# Interface mutations in a nanobody designed against a DUF3850 domain-containing protein

The target is a DUF3850 domain-containing protein.

Target sequence: MCTVHELKIGPMFFSEVLSGNKKAEFRINDREFKCGDFLMLREWEGEYTGNQFIVRITHILEVSNLVSDCSNWVMLSIEPINDQSASVKG

Starting nanobody, numbered sequentially along the chain: EVQLVESGGGLVQPGRSLTLSCAASGFTVIGYVMGWYRQAPGKQRELVAAIYLGSTRYADSVKGRFTISRDNAKNSIYLQMNSLRPEDTALYYCAAEEEGIPETYWGQGTQVTVSS

Structure prediction before any mutation:
């Protein structure tokens, strides 16, 4: 079963995901991310702004073997789901 | 301590150019999304330009006139503003955000005024 993970995202990175310029999320693996799961990226600017965007996890990279002091970090490759402009608006 | 210090604002005539600079300290600019925002009196703050790794993005109103760039050696970003118009008049802010941490750092802003 696919899980939807809710994550906070700042406005500048939210905009980069919406534009398609940002195709991966670098996150602490504080939950059970799996390929095929979804991220609900909720825009946060000291509080939730009301904007959100849903993406699918397509690949997971364990970062700790590549960079010291990044233990428990993962790179989540992401892609948008179709027709999401209606979802963002409400 | 993260700090962003803007400079290069001023009063210019329409059609002229300015270059804004933002010097960063306390972090390495290449690892962040960096950008320029502006706020005119009575209006909401709006994105002007952003740079993240190898990608740049611009507001429609400035495409073709403004260019954002990054100098990693100087730990700085720049905004080259050409063909300035009175509607570009605003307080310009440098902003930065670290991936995975939803916290935006802001400079104090530099005023750009375009008038004859």
């Amino acid at each position: 079963m696919c899980t939807v993970h809710e994550l906070k995202i700042g406005p500048m990175f939210f905009s980069e995901v919406l534009s398609g310029n940002k195709k991966a999320e670098f996150r602490i693996n504080d939950r059970e991310f799996k390929c095929g799961d979804f991220l609900m990226l909720r825009e946060w600017e000291g509080e939730y702004t009301g904007n959100q965007f849903i993406v699918r996890i397509t690949h997971i990279l364990e970062v700790s073997n590549l960079v010291s002091d990044c233990s428990n970090w993962v790179m989540l490759s992401i892609e948008p789901i179709n027709d999401q402009s209606a979802s963002v608006k409400g | 301590e993260v700090q962003l210090v803007e400079s290069g604002g001023g009063l210019v005539q329409p059609g002229r150019s300015l270059t804004l600079s933002c010097a960063a300290s306390g972090f390495t600019v290449i690892g962040y999304v960096m950008g320029w925002y502006r706020q005119a009196p009575g209006k909401q703050r709006e994105l002007v330009a952003a740079i993240y790794l190898g990608s740049t993005r611009y507001a429609d109103s400035v495409k073709g006139r403004f260019t954002i760039s990054r100098d990693n050696a100087k730990n700085s970003i720049y905004l080259q503003m050409n063909s300035l118009r009175p509607e570009d008049t605003a307080l310009y802010y440098c902003a930065a955000e670290e991936e995975g941490i939803p916290e935006t750092y802001w400079g104090q802003g530099t005023q750009v005024t375009v008038s004859s």

All structures and outcomes described here are computed predictions, not experimental measurements.

## CDR1, CDR2 and the contacts around target Met12 and Phe13

The first mutant carries Met34→Thr/Arg57→Asn. In the starting nanobody, Met34 of CDR1 grazes target Met12, while Arg57 of CDR2 rests against target Ser15 and forms a salt bridge with target Glu16. The mutant's predicted affinity is roughly maintained, so the starting design remains the template, the best design so far on which each mutant is built. Asn57 makes only marginal contacts, but a new backbone hydrogen bond between binder Thr56 and target Asn21 may offset the lost salt bridge.

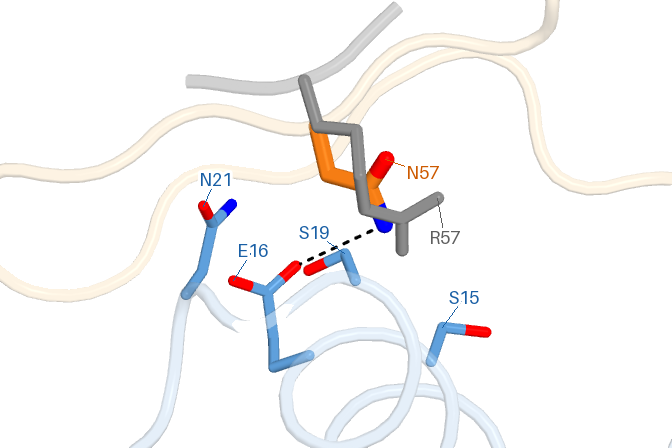
Arg57→Asn, with the old side chain in gray, the new one in orange, and target Ser15, Glu16, Ser19 and Asn21 in blue. Here and below, any dashes link polar atoms that lie close in one sampled model; the discussion ignores those that don't recur across predictions.

Tyr32→Phe/Glu97→Ile alters a CDR1 tyrosine that brushes target Phe13 and a CDR3 glutamate that lies against target Gly10, Met12 and Phe13, hydrogen bonding to the Met12 and Phe13 backbone. If we introduce this pair, we see looser predicted binding. The mutant cannot be placed reliably on the target. An isoleucine side chain cannot accept hydrogen bonds, a plausible cause, although the two mutations are not separated.

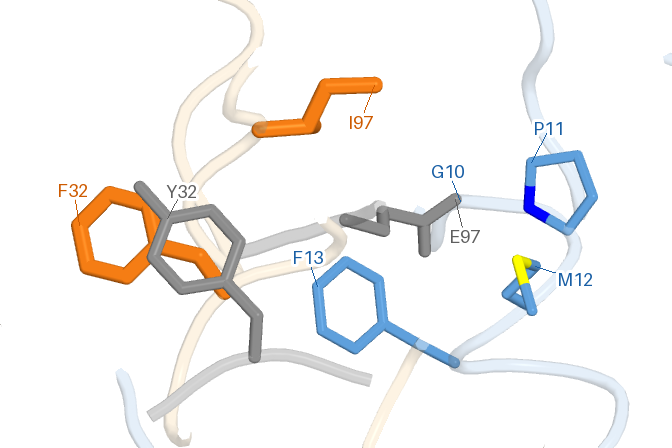
Tyr32→Phe/Glu97→Ile beside target Gly10, Pro11, Met12 and Phe13.

Val33→Leu enlarges a CDR1 side chain that touches target Met12, Phe13 and Glu16. This mutation is expected to raise affinity, and the mutant becomes the template. Leu33 contacts target Met12 and Phe13, and its extra reach probably suits this hydrophobic patch. Nearby, binder Arg57 gains a hydrogen bond to target Ser15 and packing against target Glu16 and Asn21, while binder Tyr52 loses its packing against target Lys22.

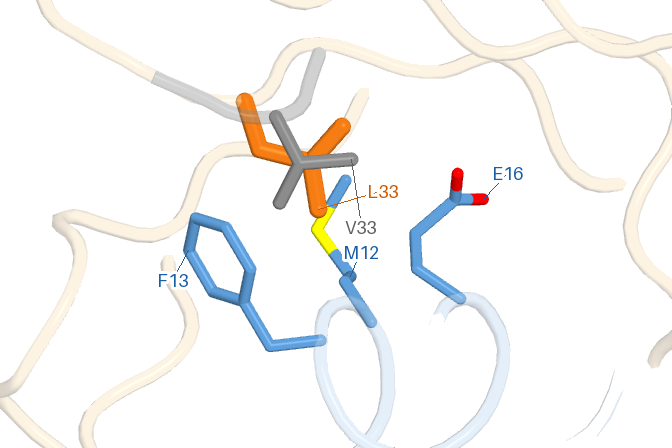
Val33→Leu beside target Met12, Phe13 and Glu16.

Glu97→Tyr/Thr104→Met changes two CDR3 residues: the glutamate, which now lies along target Gly10 through Phe13, and a threonine that touches target Met12. Carrying both, the binder is predicted to be severely impaired relative to the template. No dependable binding mode emerges. The bulky tyrosine probably cannot reproduce the glutamate's bonds to the target backbone, though Met104 may also contribute.

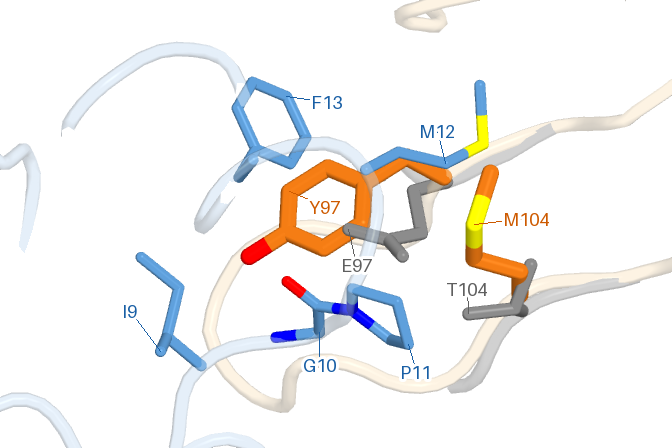
Glu97→Tyr/Thr104→Met, overlaid on the template's pose, with target Ile9 through Phe13.

Glu97→Arg alone reverses the charge facing the backbone of target Met12 and Phe13. The mutant's predicted affinity decreases sharply, and its position on the target is uncertain. These target residues sit at the start of a helix, where exposed backbone NH groups generally favor a negatively charged acceptor. Arginine, a positively charged donor, is likely a poor match.

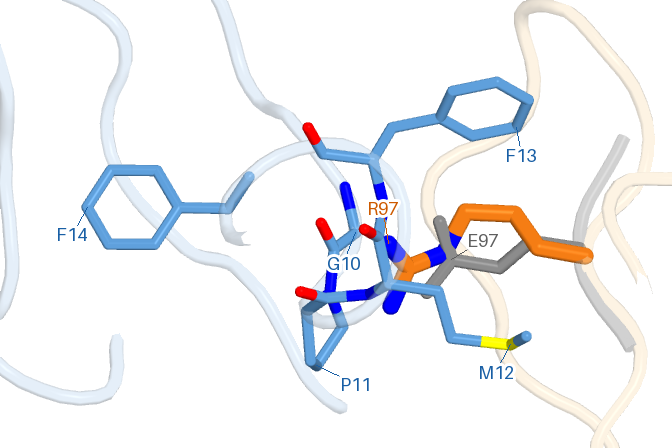
Glu97→Arg, overlaid on the template's pose, with target Gly10 through Phe14.

## CDR contacts from target Met12 to Phe26

Tyr52→Arg/Ile101→Phe replaces a CDR2 tyrosine lying against target Phe13 and a CDR3 isoleucine with no persistent target contact. Introducing both gives tighter modelled binding, and this mutant becomes the template. Arg52 retains the contact with target Phe13 despite sitting near the like charge of target Lys22, and Phe101 reaches target Trp73. Binder Arg57 loses some packing, and binder Trp106 loses a hydrogen bond to target Glu45. The new aromatic contact could explain the gain, but neither mutation is tested alone.

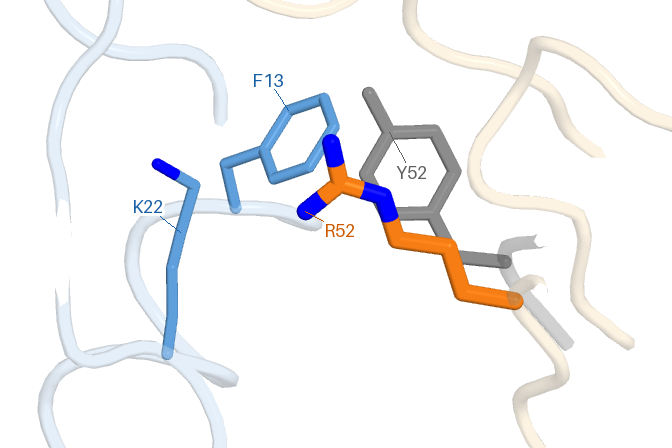
Tyr52→Arg beside target Phe13 and Lys22.

Glu99→Asn shortens and neutralizes a CDR3 residue that touches target Phe13 and Phe26, forms a salt bridge with target Lys22 and hydrogen bonds to the Phe26 backbone, all close to the like charge of target Glu25. The mutation is expected to lower affinity. Asn99 touches target Phe13 and hydrogen bonds to Lys22 but no longer engages Phe26. Binder Arg52 finds target Glu16 and the Asn21 backbone, apparently without making up for the lost reach and charge.

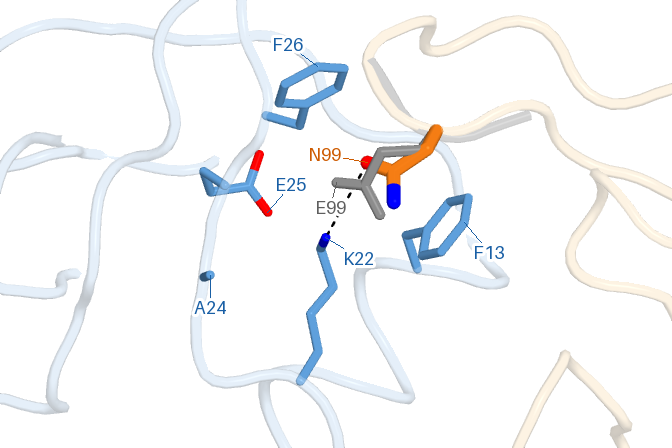
Glu99→Asn beside target Phe13, Lys22, Glu25 and Phe26.

Met34→Thr/Leu53→Ala shrinks the methionine that grazes target Met12 and a CDR2 leucine with no lasting target contact. With these mutations, the binder is essentially unchanged in predicted binding, and the template is retained. Thr34 and Ala53 remain peripheral, which probably explains the tolerance. Binder Arg52 again trades target Phe13 for Glu16 and the Asn21 backbone, so that rearrangement need not be costly.

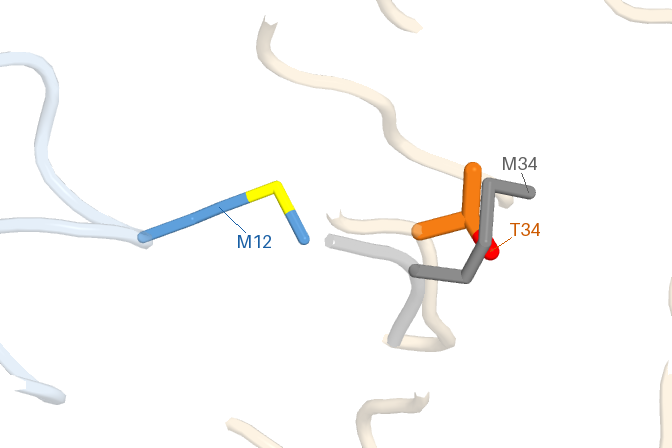
Met34→Thr beside target Met12.

Gly35→Tyr places a large ring at a CDR1 position that only just reaches target Met12. The mutant's computed affinity decreases greatly, and no reliable complex is obtained. The absence of a side chain here probably leaves room for the target methionine, which tyrosine would crowd.

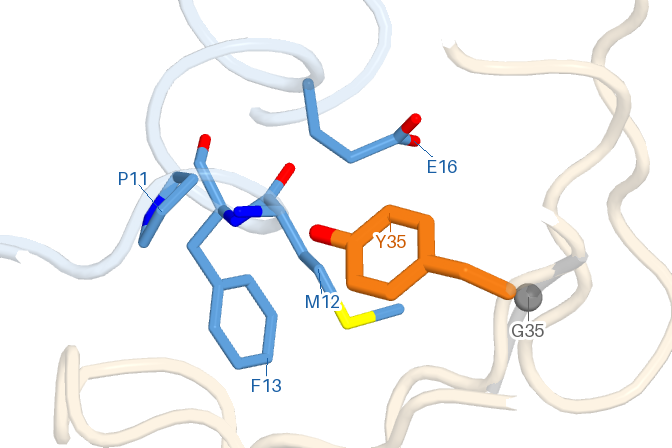
Gly35→Tyr, overlaid on the template's pose, with target Pro11, Met12, Phe13 and Glu16.

Glu99→Ser truncates the side chain that links target Lys22 and the Phe26 backbone. If we introduce it, we see much looser predicted binding. Ser99 keeps only the contact with target Phe13, and binder Arg52 loses its packing there, although binder Trp106 regains its bond to target Glu45. Serine seems too short even for the hydrogen bond to target Lys22 that asparagine makes.

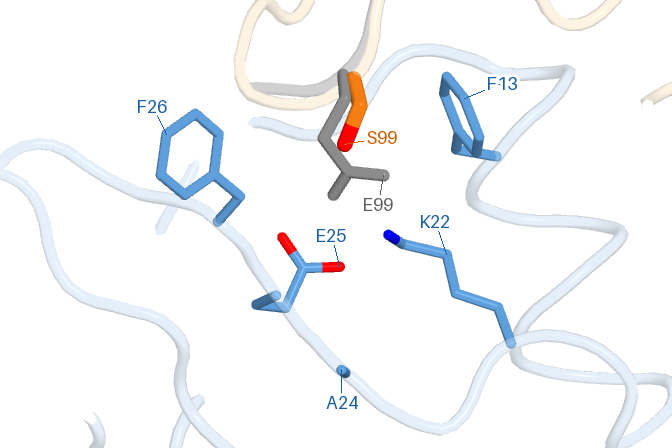
Glu99→Ser beside target Phe13, Lys22, Glu25 and Phe26.

## The CDR3 tip and binder Arg57

Gly100→Tyr/Pro102→Val alters a glycine that skims target Phe26, Arg27 and Trp73 and a proline seated against target Lys8, Ile9 and Trp44. The pair is expected to lower affinity substantially. Val102 keeps the proline's partners and Tyr100 meets target Trp73, but binder Phe101 loses that tryptophan and binder Glu99 loses its packing against target Phe26. Glycine and proline both strongly influence backbone shape, so either replacement may distort the loop.

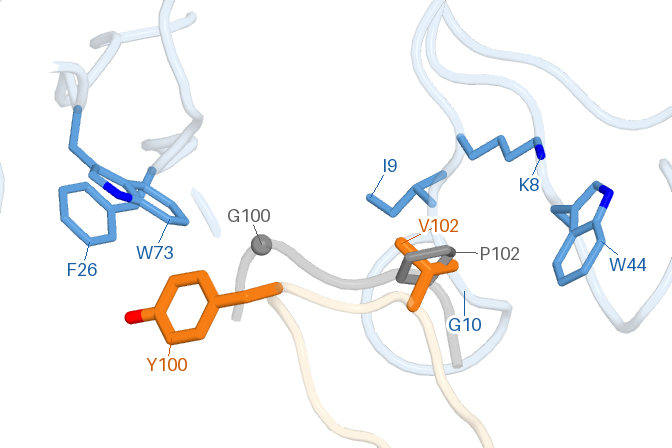
Gly100→Tyr/Pro102→Val beside target Lys8, Ile9, Phe26, Trp44 and Trp73.

Arg57→Lys/Gly100→Thr changes the same glycine together with the arginine that engages target Ser15, Glu16 and Ser19. Carrying this pair, the binder is strongly impaired in modelled binding relative to the template. Lys57 preserves the hydrogen bond and salt bridge but loses target Ser19. Thr100 contacts target Phe26 and Trp73, while binder Glu99 and Phe101 again lose their packing there. The recurrence points to glycine replacement as a cause, although no mutant isolates it.

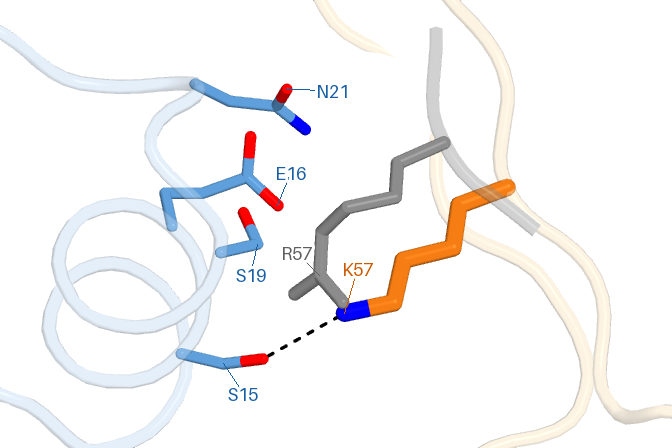
Arg57→Lys beside target Ser15, Glu16, Ser19 and Asn21.

## CDR1 and the base of CDR3

Glu97→Asn puts a shorter, neutral amide in place of the carboxylate bonded to the backbone of target Met12 and Phe13. The mutant's predicted affinity decreases steeply. Asn97 still touches both residues, but the hydrogen bonds and the contacts with target Gly10 and Pro11 disappear. Polarity alone thus appears insufficient.

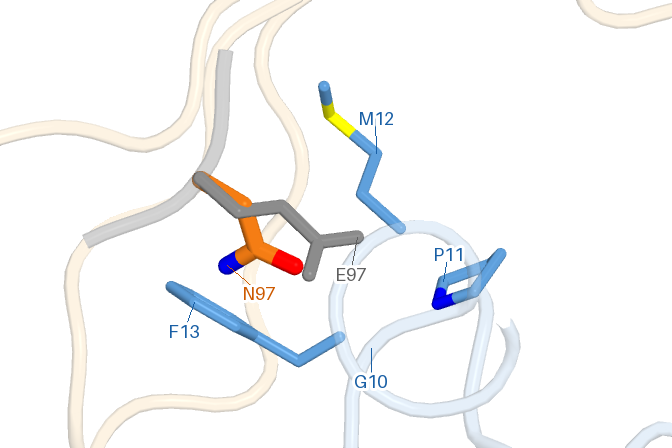
Glu97→Asn beside target Gly10, Pro11, Met12 and Phe13.

Met34→Thr, now on its own, changes the residue at the fringe of target Met12. Introducing it leaves predicted binding about steady, and it is not carried forward. Thr34 makes the same glancing contact, and binder Arg57 adds packing against target Glu16. The side chain at position 34 seems to contribute little.

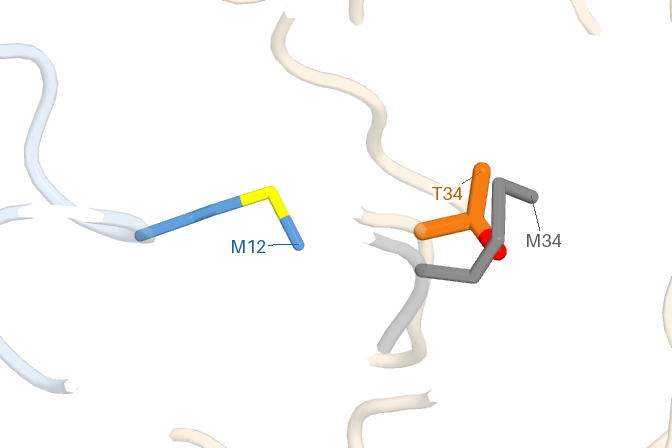
Met34→Thr with target Met12.

Leu33→Asp gives a negative charge to the position covering target Met12 and Phe13. This mutation is expected to lower affinity greatly. No trustworthy arrangement of the complex is found, probably because burying a carboxylate against nonpolar side chains costs both hydration and hydrophobic contact.

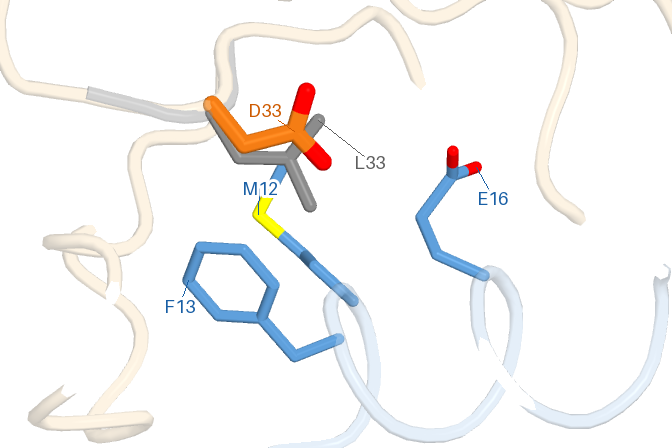
Leu33→Asp, overlaid on the template's pose, with target Met12, Phe13 and Glu16.

Glu97→Asp keeps the charge directed at the backbone of target Met12 and Phe13 but removes one methylene group. With aspartate, the binder is predicted to be severely impaired relative to the template, and its placement is unresolved. The site apparently requires glutamate's length as well as a suitable acceptor.

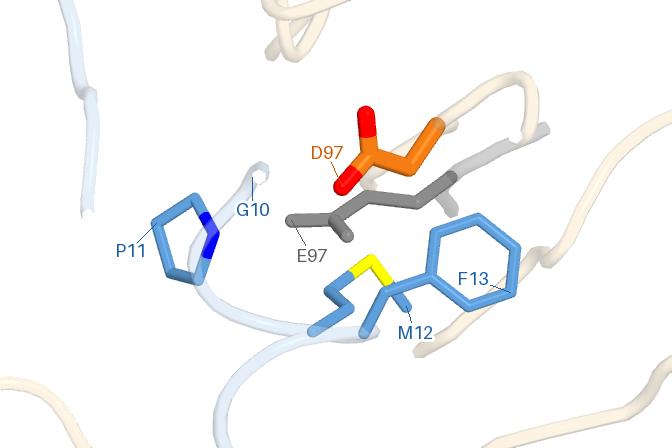
Glu97→Asp beside target Gly10, Pro11, Met12 and Phe13.

Ile30→Gly removes a CDR1 side chain that has no consistent contact with the target. The mutant's predicted affinity increases, and it becomes the template. Gly30 makes no consistent contact either, so the contacts do not explain the gain.

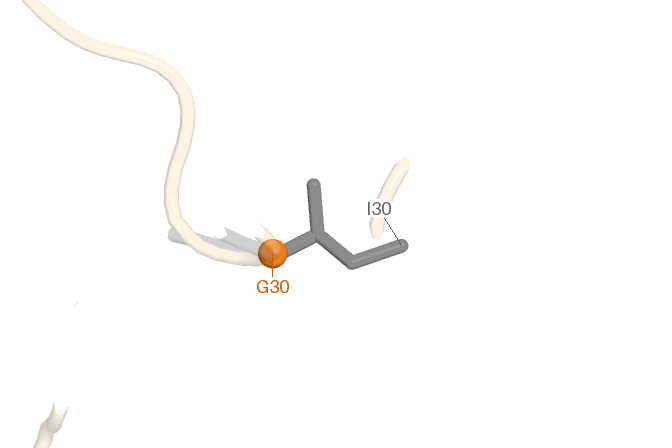
Ile30→Gly, with no target residue close enough to be drawn.

## The charged contacts at target Lys22 and Glu16

Glu99→Lys reverses the charge of the residue that pairs with target Lys22 and bonds to the Phe26 backbone near target Glu25. If we introduce it, we see far looser computed binding, with no well-defined complex. Although lysine might attract target Glu25, it probably repels Lys22 and cannot accept the backbone hydrogen bond.

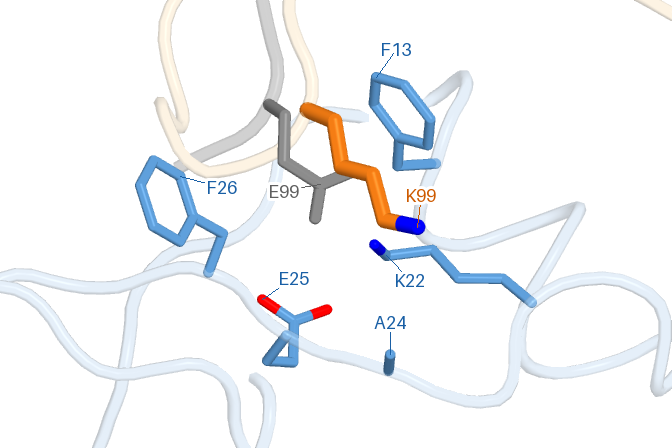
Glu99→Lys beside target Phe13, Lys22, Glu25 and Phe26.

Arg57→Trp replaces the residue that hydrogen bonds to target Ser15, pairs with Glu16 and lies against Ser19. The mutation is expected to lower affinity sharply. Trp57 only brushes target Glu16 and Asn21, and binder Thr104 loses its packing against target Met12. Since the earlier Asn57 mutant tolerates losing the salt bridge, the likelier problem is a bulky, rigid ring on this polar surface.

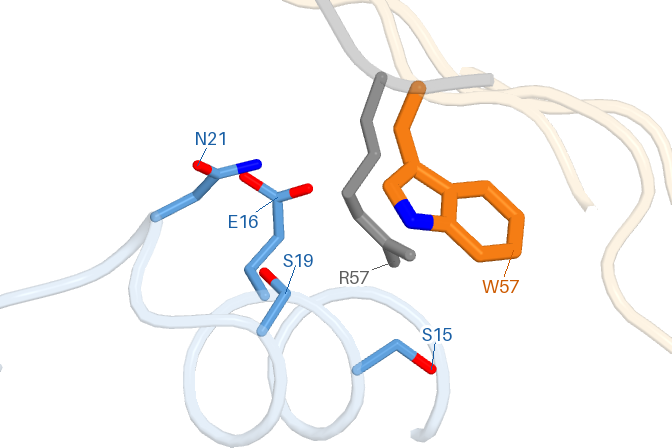
Arg57→Trp beside target Ser15, Glu16, Ser19 and Asn21.

## The interface as a whole

The best design carries Ile30→Gly/Val33→Leu/Tyr52→Arg/Ile101→Phe. It is predicted to bind far better than the starting nanobody, and its interface is modelled with moderate confidence.

Final sequence: EVQLVESGGGLVQPGRSLTLSCAASGFTVGGYLMGWYRQAPGKQRELVAAIRLGSTRYADSVKGRFTISRDNAKNSIYLQMNSLRPEDTALYYCAAEEEGFPETYWGQGTQVTVSS

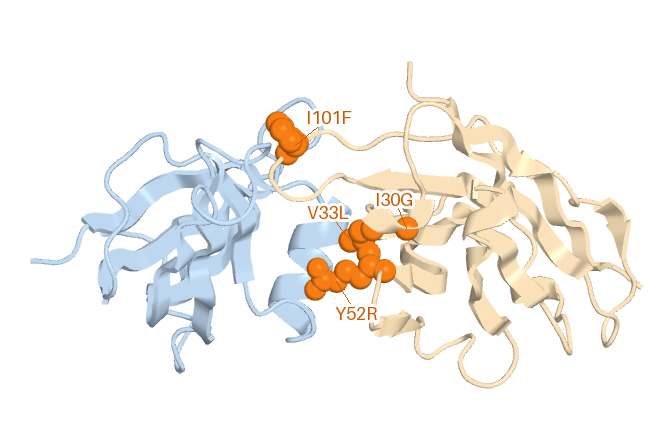
The final complex, with the target in pale blue, the binder in pale orange and side chains that differ from the start as orange spheres.

The predictions favor a binder that presents glutamates to the target backbone. Binder Glu97 engages the helix start at target Met12 and Phe13, and even aspartate is no substitute. Binder Glu99 links target Lys22 with the Phe26 backbone, where shorter neutral residues and lysine are disfavored.

Around these anchors, the predictions favor hydrophobic packing. Leucine is preferred to valine at binder position 33, covering target Met12 with help from binder Tyr37, Ala95 and Thr104. Binder Pro102 sits against target Lys8, Ile9 and Trp44, and binder Phe101, favored jointly with Arg52, meets target Trp73. The surface around target Ser15 and Glu16 suits a polar residue such as arginine at binder position 57. Away from the main contacts, binder position 30 favors glycine over isoleucine, while positions 34 and 53 tolerate smaller residues. The predictions argue against a negative charge at binder position 33, large rings at 35 or 57, any of the tested replacements for Glu97 or Glu99 and, less certainly, a side chain at position 100.